Design review of a nanobody against a DUF1476 domain-containing protein

The target is a DUF1476 domain-containing protein from Candidatus Pelagibacterales, possibly a single domain of it. The site is mostly helical, with phenylalanine and isoleucine side chains set among many charged residues.

Target sequence: MSEFDKRQKGFEKKHVMDEEKKFKIESRRNKYIGEWVSDILDYNEDQKKNYIQEVIKADFKEAGEQDVFRKLKEDLKSKNIPDDEIRKKMDDLNEKAKTDFN

The binder is a 116-residue nanobody that starts as: QLQLVESGGGLVQAGGSMRLSCAASGSISFNDVGWHRQAPGKQRELVAAILFELIAYDDSVKGRFTISRDNTKNTVYLQMNSLKVEDTAVYYCARRSASEPGFAYWGQGTQVTVSS

The predicted pose of the binder on its target:
Amino acid sequence: MSEFDKRQKGFEKKHVMDEEKKFKIESRRNKYIGEWVSDILDYNEDQKKNYIQEVIKADFKEAGEQDVFRKLKEDLKSKNIPDDEIRKKMDDLNEKAKTDFN
Amino acid sequence: QLQLVESGGGLVQAGGSMRLSCAASGSISFNDVGWHRQAPGKQRELVAAILFELIAYDDSVKGRFTISRDNTKNTVYLQMNSLKVEDTAVYYCARRSASEPGFAYWGQGTQVTVSS
């Protein structure tokens, strides 16, 4: 087997592992996002569990994080949190989720 | 090749219960798996999903439906209680695709009909 073939198989195996890791990171990120918003809105445990489900469902409506951002913007409307702070927090929580699976 | 087979559907009176099963004939991991349904003239909609450490339900079924899985049997279940006529649909099991957004590897579906 050529050295090129060995490198290609290595990339394919890493790609599969990266995809499984991607699903775990996305779920963990959505959990963190839901917890963060629940803290701001002063939700109890039952409300927090429900809100996390709402974040998950928003994430499935469209590829990427655009639907989650729109949900957070609407849900945090009464708290006057700027769009930039919401995006920054989403990015920070995504990075935290990535670190959890290193 | 992965195949998903739904079973357990049928006719049931409103207020009744039914359990759907989704068995995989190939690859085993059900880390990200969901039940969807499609009523006549409507688009397929998510009913319930297991997504790694999280479970989510559509608002219309919360408290009535429970998703679960048995990894030793490579099977995912949907327990449906307090059924309503509005729950009438073809129910599909699907596994999330690593290569595309959303769910893939759909089964052929099982009809659930709830009569008043």
């Amino acid at each position: 087997m050529s050295e090129f073939d060995k490198r290609q198989k290595g990339f394919e195996k890493k790609h599969v592992m990266d995809e499984e890791k991607k699903f775990k990171i996305e779920s963990r990120r959505n959990k963190y996002i839901g917890e963060w918003v629940s803290d701001i809105l002063d939700y109890n445990e039952d409300q927090k569990k429900n809100y996390i489900q709402e974040v998950i469902k928003a994430d499935f409506k469209e590829a990427g994080e655009q639907d989650v951002f729109r949900k957070l913007k609407e849900d945090l409307k009464s708290k006057n949190i700027p769009d930039d702070e919401i995006r920054k927090k989403m990015d920070d929580l995504n990075e935290k989720a990535k670190t959890d699976f290193n | 090749q992965l195949q998903l087979v739904e079973s357990g559907g049928g006719l049931v009176q409103a207020g009744g219960s039914m359990r759907l099963s989704c068995a995989a004939s190939g690859s085993i991991s059900f880390n990200d798996v969901g039940w969807h349904r499609q009523a006549p003239g409507k688009q397929r909609e998510l009913v319930a999903a297991i997504l790694f450490e999280l479970i989510a339900y559509d608002d219309s079924v919360k408290g009535r439906f429970t998703i679960s899985r048995d990894n030793t049997k490579n099977t995912v279940y949907l327990q449906m209680n307090s059924l309503k006529v509005e729950d009438t649909a073809v129910y599909y099991c699907a596994r999330r695709s690593a290569s595309e957004p959303g769910f893939a590897y759909w089964g052929q579906g099982t009809q659930v009909t709830v009569s008043s």

Numbering is sequential along each chain and follows no antibody scheme. At the start, the binder's CDR2 loop lies against target Ser27, Ile56 and their neighbors, CDR1 touches target Phe23, and CDR3 meets target Phe23, Glu26 and Phe60. All structures and outcomes here are computed predictions, with no experimental check. Each round modifies the best design so far, and replacements carry forward only where stated.

1. Asp32Ile in CDR1 and Phe52Asp in CDR2 together score far below the starting design. Binder Asp32 rests on target Phe23, and binder Phe52 on target Lys24, Ser27 and Phe101, but the variant cannot be placed reliably. Trading an aromatic ring for a short acid may cost packing, although the two replacements cannot be judged separately.

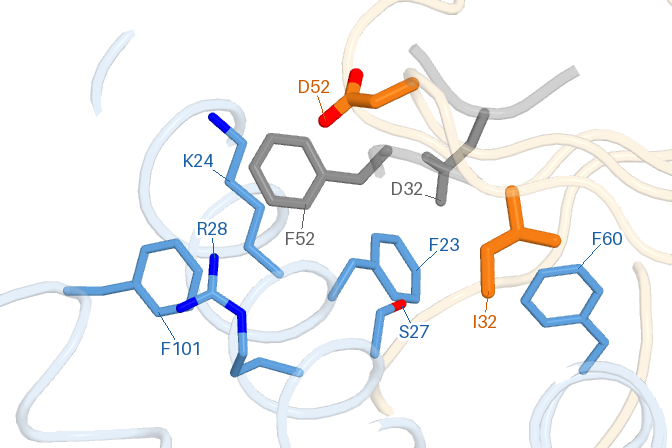
Asp32Ile and Phe52Asp near target Phe23, Lys24, Ser27 and Phe101, with old side chains gray, new ones orange and target residues blue. These views use one predicted model apiece and draw its polar contacts as dashes; only those that persist from model to model count as bonds in the text.

2. Leu51Val with Glu53Thr, both in CDR2, is computed to be strongly unfavorable. Binder Leu51 touches target Phe60 and hydrogen-bonds through its backbone to target Ser27, while binder Glu53 forms salt bridges with target Arg28 and Lys31. No dependable complex emerges afterward. Valine has less reach and threonine has no charge, so either could be responsible.

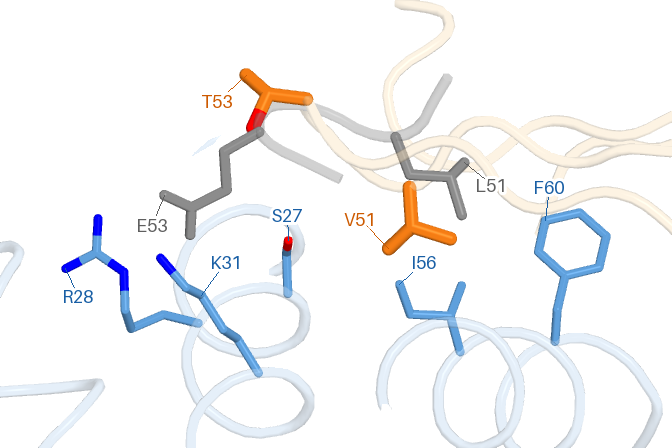
Leu51Val and Glu53Thr beside target Ser27, Arg28, Lys31 and Phe60.

3. Phe52Tyr scores about level with the starting design. Tyrosine keeps the contacts of phenylalanine with target Lys24, Ser27 and Phe101, though binder Leu54 leaves target Ser27. The ring appears to do the same job, with no evident benefit from the added hydroxyl.

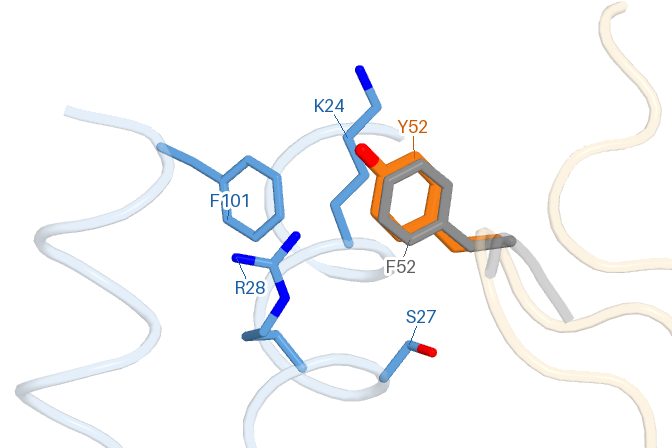
Phe52Tyr among target Lys24, Ser27, Arg28 and Phe101.

4. Phe52Gly falls far below the starting design. Glycine removes the side chain that lies against target Lys24, Ser27 and Phe101, and the binder's placement becomes uncertain. Lost packing is a likely cause, and a more flexible CDR2 backbone may add to it.

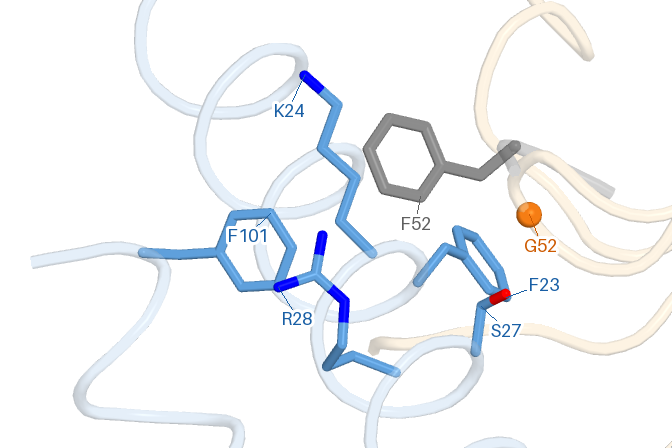
Phe52Gly with target Lys24, Ser27 and Phe101.

5. Pro101Asp, in CDR3, is computed to be roughly neutral. The proline touches target Ala63, whereas the aspartate finds no lasting partner. Contacts of binder Ala56 with target Gln53 and binder Ala98 with target Phe23 also disappear, which suggests that these small contacts matter little.

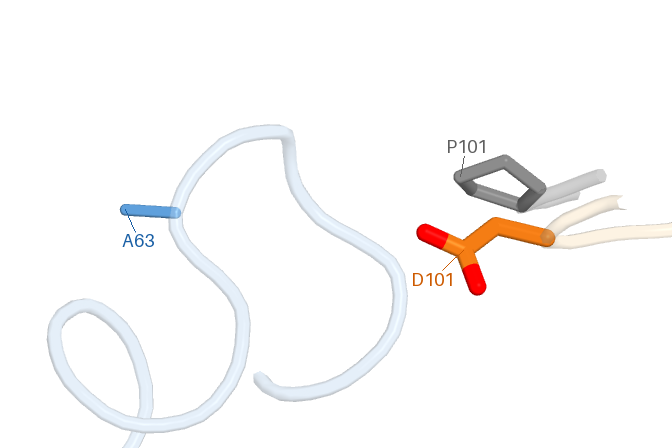
Pro101Asp near target Ala63.

6. Ser29Asn in CDR1 and Glu53Asp in CDR2 score above the starting design, and both carry forward. Binder Ser29 has no stable contact, while Asn29 grazes target Val16 and Glu20. The shorter acid at binder position 53 exchanges salt bridges with target Arg28 and Lys31 for a hydrogen bond to target Ser27. Nearby, binder Asn31 gains target Phe23, binder Asp32 approaches target Phe60 and Glu26, and binder Phe52 leaves target Ser27 and Phe101. The loops may sit better overall, but neither replacement can be credited alone.

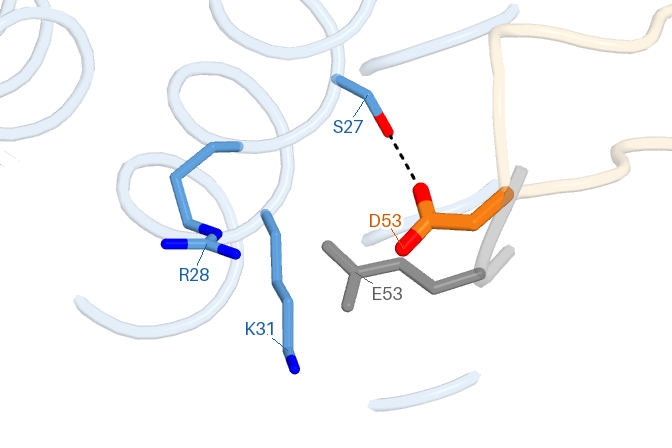
Glu53Asp alongside target Ser27, Arg28 and Lys31.

7. Asn31Leu, in CDR1, scores about the same as the best design so far. The asparagine touches target Phe23, and leucine extends this to target Glu20 and Lys24. Binder Asn29 gains a hydrogen bond to target Glu19, but binder Asp32 and Ala49 lose target Phe60, and binder Leu46 loses target Lys57. The gains and losses plausibly cancel.

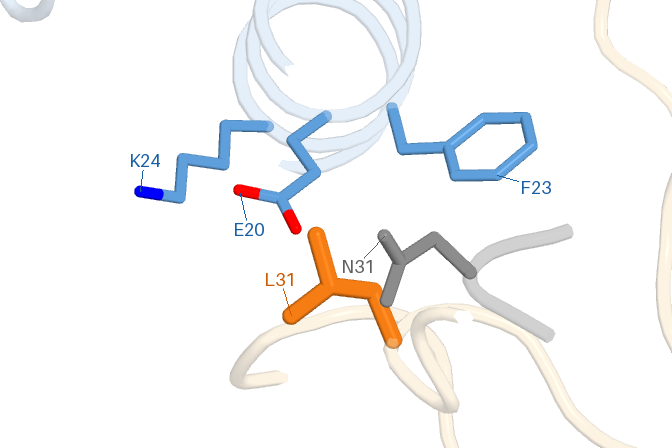
Asn31Leu with target Glu20, Phe23 and Lys24.

8. Leu51Ile is computed to be highly unfavorable. In the best design so far, binder Leu51 lies against target Phe23, Glu26, Ser27 and Phe60. Isoleucine keeps the backbone hydrogen bond to target Ser27 but packs only against target Ile56 and Phe60, and binder Asn31 also loses target Phe23. Since the two side chains are equal in size, branching next to the backbone probably fits this spot poorly.

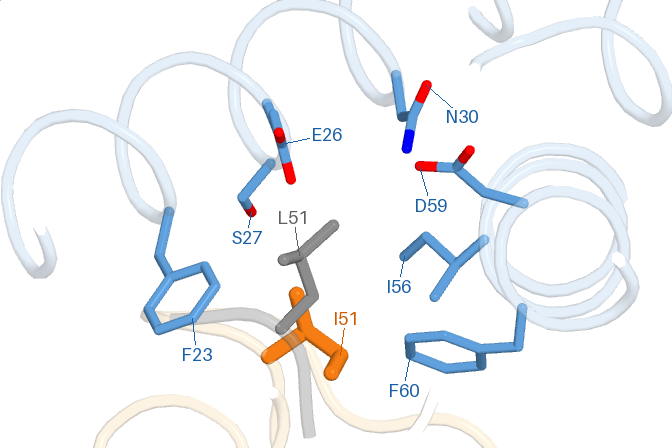
Leu51Ile among target Phe23, Glu26, Ser27, Ile56 and Phe60.

9. With Asn31Lys, the binder scores far below the best design so far. Packing against target Phe23 gives way to a salt bridge with target Glu19. Binder Phe52 returns to target Phe101 and binder Asp53 pairs with target Arg28, recalling the starting arrangement. The new charge pair may come at the price of the fit gained in round 6.

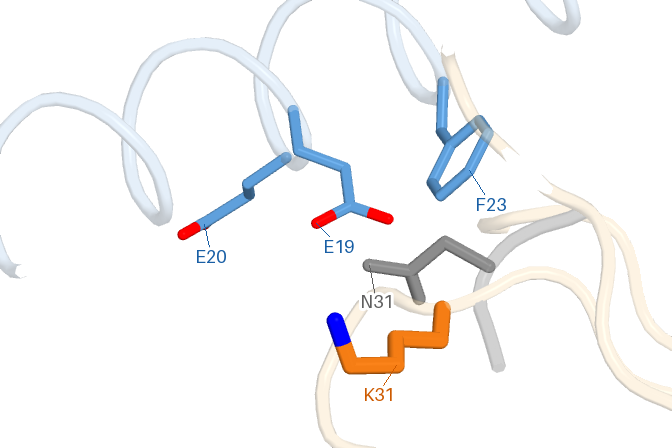
Asn31Lys near target Glu19, Glu20 and Phe23.

10. Ser27Lys, in the binder's CDR1, is computed to be favorable and is kept. The serine only brushes target Val16, and the lysine has no persistent partner, so contacts do not explain the gain. Longer-range attraction to this acidic stretch of the target is one possibility.

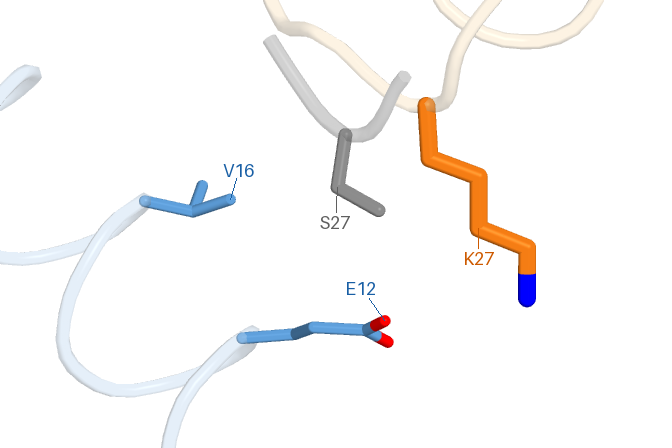
Binder Ser27Lys with target Glu12 and Val16.

11. Phe52Tyr, now made alongside the retained replacements, scores far below the best design so far. Phenylalanine touches target Lys24, and tyrosine touches both that residue and target Ser27, which does not account for the drop. The same replacement is neutral in round 3, so tolerance of the hydroxyl seems to depend on the rest of the binder.

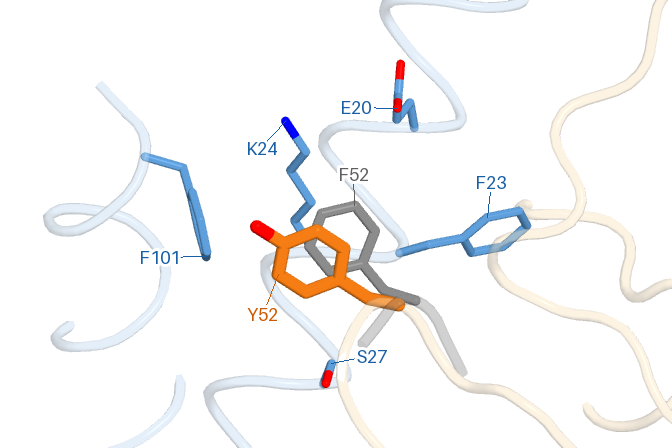
Phe52Tyr beside target Glu20, Phe23, Lys24 and Ser27.

12. Ile55Pro in CDR2 and Arg95Glu in CDR3 are together computed to be very unfavorable. Binder Ile55 makes marginal contact with target Gln53, and binder Arg95 forms a salt bridge with target Glu19. The variant has no reliable docking position. Glutamate could repel target Glu19 and proline could distort CDR2, but their effects are not separated.

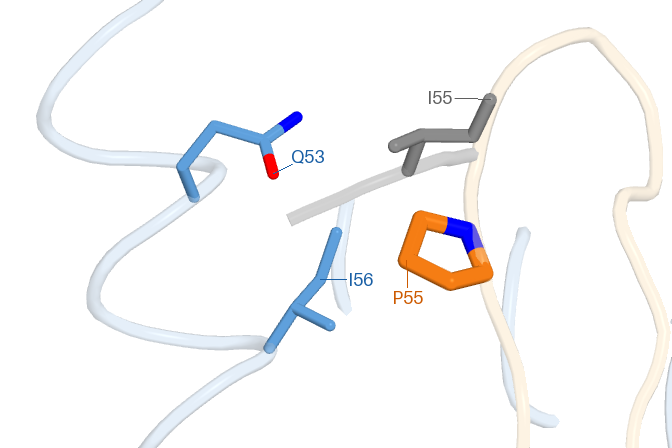
Ile55Pro near target Gln53 and Ile56.

13. Phe52Lys scores far below the best design so far. The ring that rests on target Lys24 is gone, and the modelled complex is no longer trustworthy. Lysine would put a positive charge beside that target lysine, although the glycine result suggests that losing the ring may be enough.

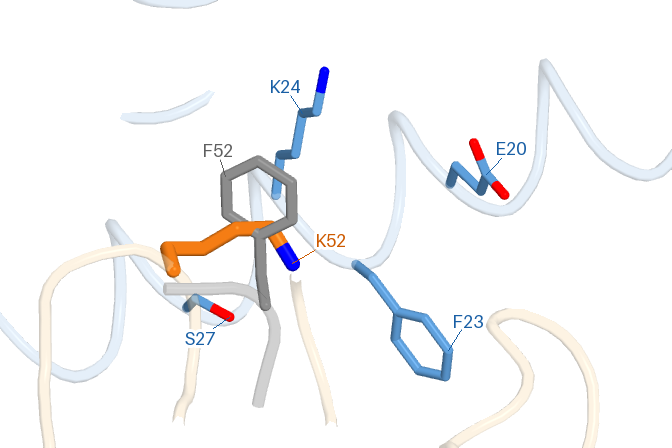
Phe52Lys with target Glu20, Phe23, Lys24 and Ser27.

14. For Arg96His, in CDR3, the computed effect is strongly unfavorable. The arginine forms salt bridges with target Glu26 and Asp59, hydrogen-bonds to the backbone of the latter and lies against target Phe60. With histidine, the binder cannot be positioned with confidence. A shorter, mostly neutral side chain probably cannot serve both acids.

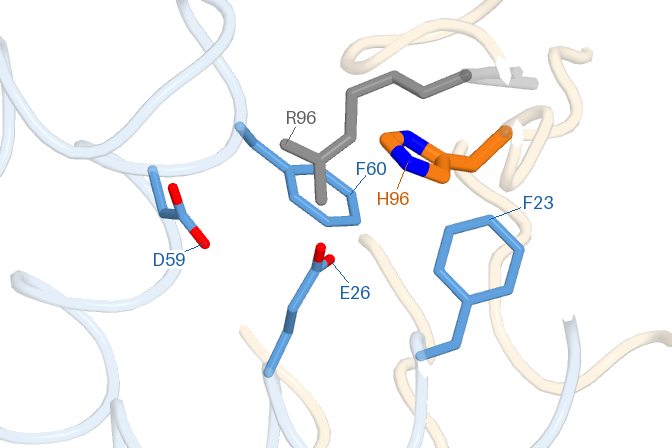
Arg96His among target Phe23, Glu26, Asp59 and Phe60.

15. Asn29Tyr scores below the best design so far. The asparagine lightly touches target Val16 and Glu20, while tyrosine packs against target Val16 alone. The firmer contact brings no predicted benefit, and the reason for the decline is unclear.

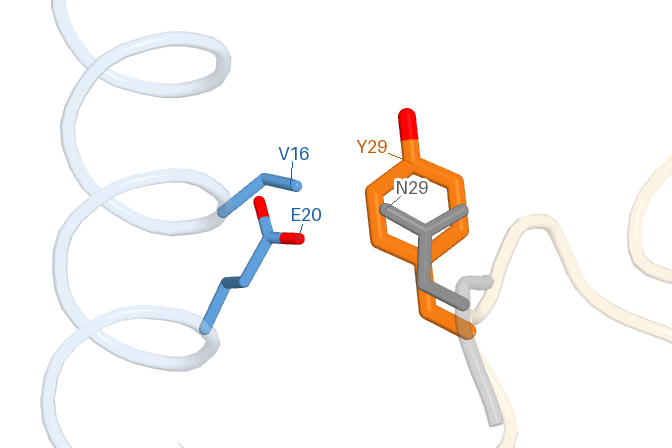
Asn29Tyr beside target Val16 and Glu20.

16. Asn29Asp is computed to be sharply unfavorable. The light contacts with target Val16 and Glu20 vanish, binder Asn31 loses target Phe23, and CDR2 regains target Arg28 and Phe101, as in round 9. Aspartate has nearly the shape of asparagine, so repulsion from target Glu19 and Glu20 is a reasonable explanation.

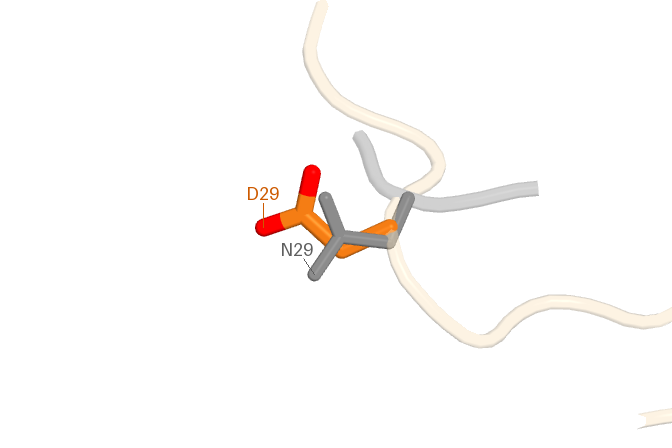
Asn29Asp, with the old binder laid onto the new pose and no target residue close enough to draw.

17. Asp58Tyr, at the end of CDR2, scores far below the best design so far. Both side chains only skim target Lys57, so the contacts leave the result unexplained. The acid may offer some attraction to that lysine or support the binder's own structure.

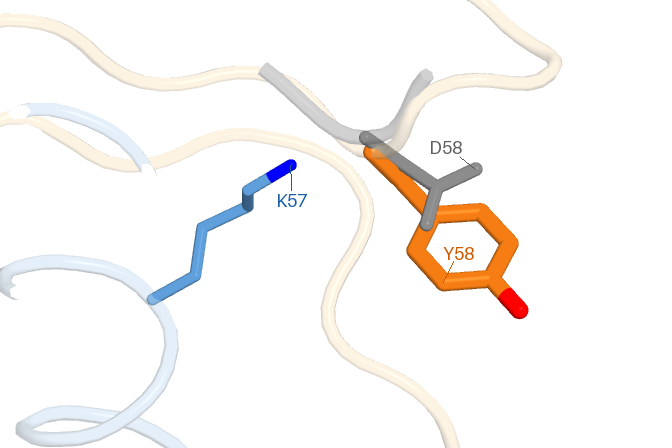
Asp58Tyr near target Lys57.

18. Asp32Ser scores above the best design so far and carries forward. Serine keeps the contact with target Phe23, gives up target Phe60 and removes a negative charge from beside target Glu26. Binder Leu51, Leu54 and Arg96 gain packing against target Ile56, Ser27 and Phe23, respectively, though the arginine loses its hydrogen bond to the backbone of target Asp59. Relief of charge repulsion is a likely source of the gain.

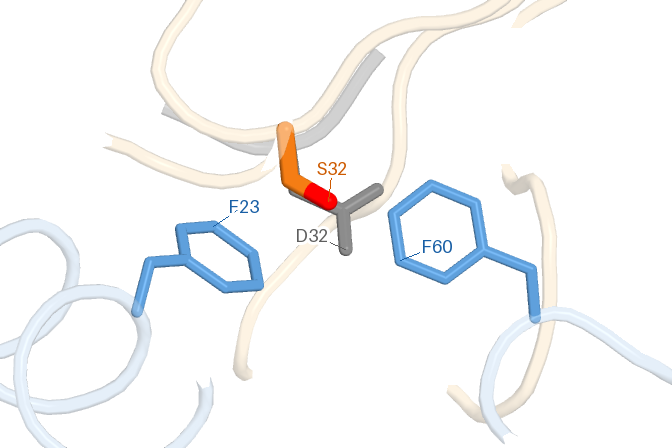
Asp32Ser with target Phe23 and Phe60.

19. Ser32Met is computed to be heavily unfavorable. Serine sits against target Phe23, whereas the methionine variant has no credible placement. The longer side chain may crowd the space near target Phe23 and Phe60, even though methionine often suits aromatic neighbors.

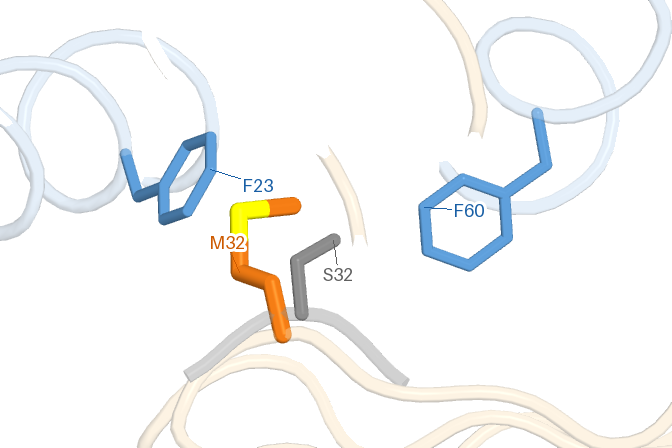
Ser32Met with target Phe23 and Phe60.

The best design overall comes from round 18 and carries Ser27Lys, Ser29Asn, Asp32Ser and Glu53Asp. It scores far above the starting design, and its interface is predicted with confidence.

Final sequence: QLQLVESGGGLVQAGGSMRLSCAASGKINFNSVGWHRQAPGKQRELVAAILFDLIAYDDSVKGRFTISRDNTKNTVYLQMNSLKVEDTAVYYCARRSASEPGFAYWGQGTQVTVSS

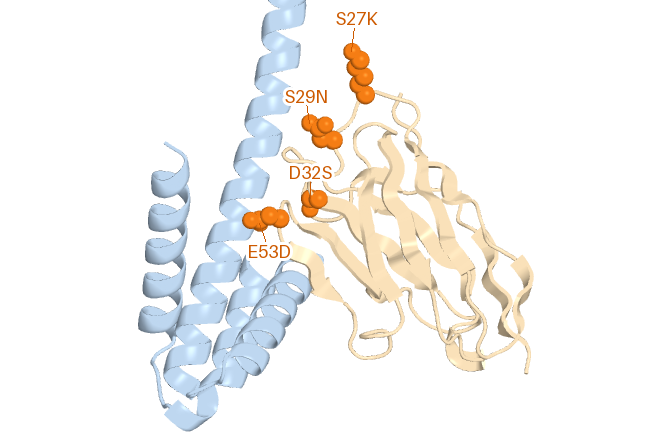
The whole final complex, with the target pale blue, the binder pale orange and side chains that differ from the start as orange spheres.

The predictions favor a binder that covers target Phe23, Ile56 and Phe60 while complementing the acids around them. Binder Leu51 touches all three and hydrogen-bonds through its backbone to target Ser27, and even isoleucine is a poor substitute. Binder position 96 favors arginine, which lies against both target phenylalanines and pairs with target Glu26. Binder position 52 favors phenylalanine, set against target Glu20 and Lys24. Salt bridges from binder Arg95 to target Glu19 and from binder Asp59 to target Lys57 flank this core, along with backbone hydrogen bonds from binder Tyr57, though none is tested alone.

Elsewhere on the binder, the predictions favor a small, uncharged residue at position 32 and a neutral one that reaches target Phe23 at position 31, either asparagine or leucine. They also favor Lys27, the pairing of Asn29 with Asp53, and keeping Asp58, for less certain reasons. They disfavor an acid or tyrosine at binder position 29, lysine at 31, bulk or negative charge at 32, and loss of the ring at 52, where even tyrosine is a risk. An added salt bridge or contact is not in itself a predicted improvement on this target, particularly when packing against target Phe23 is lost in exchange.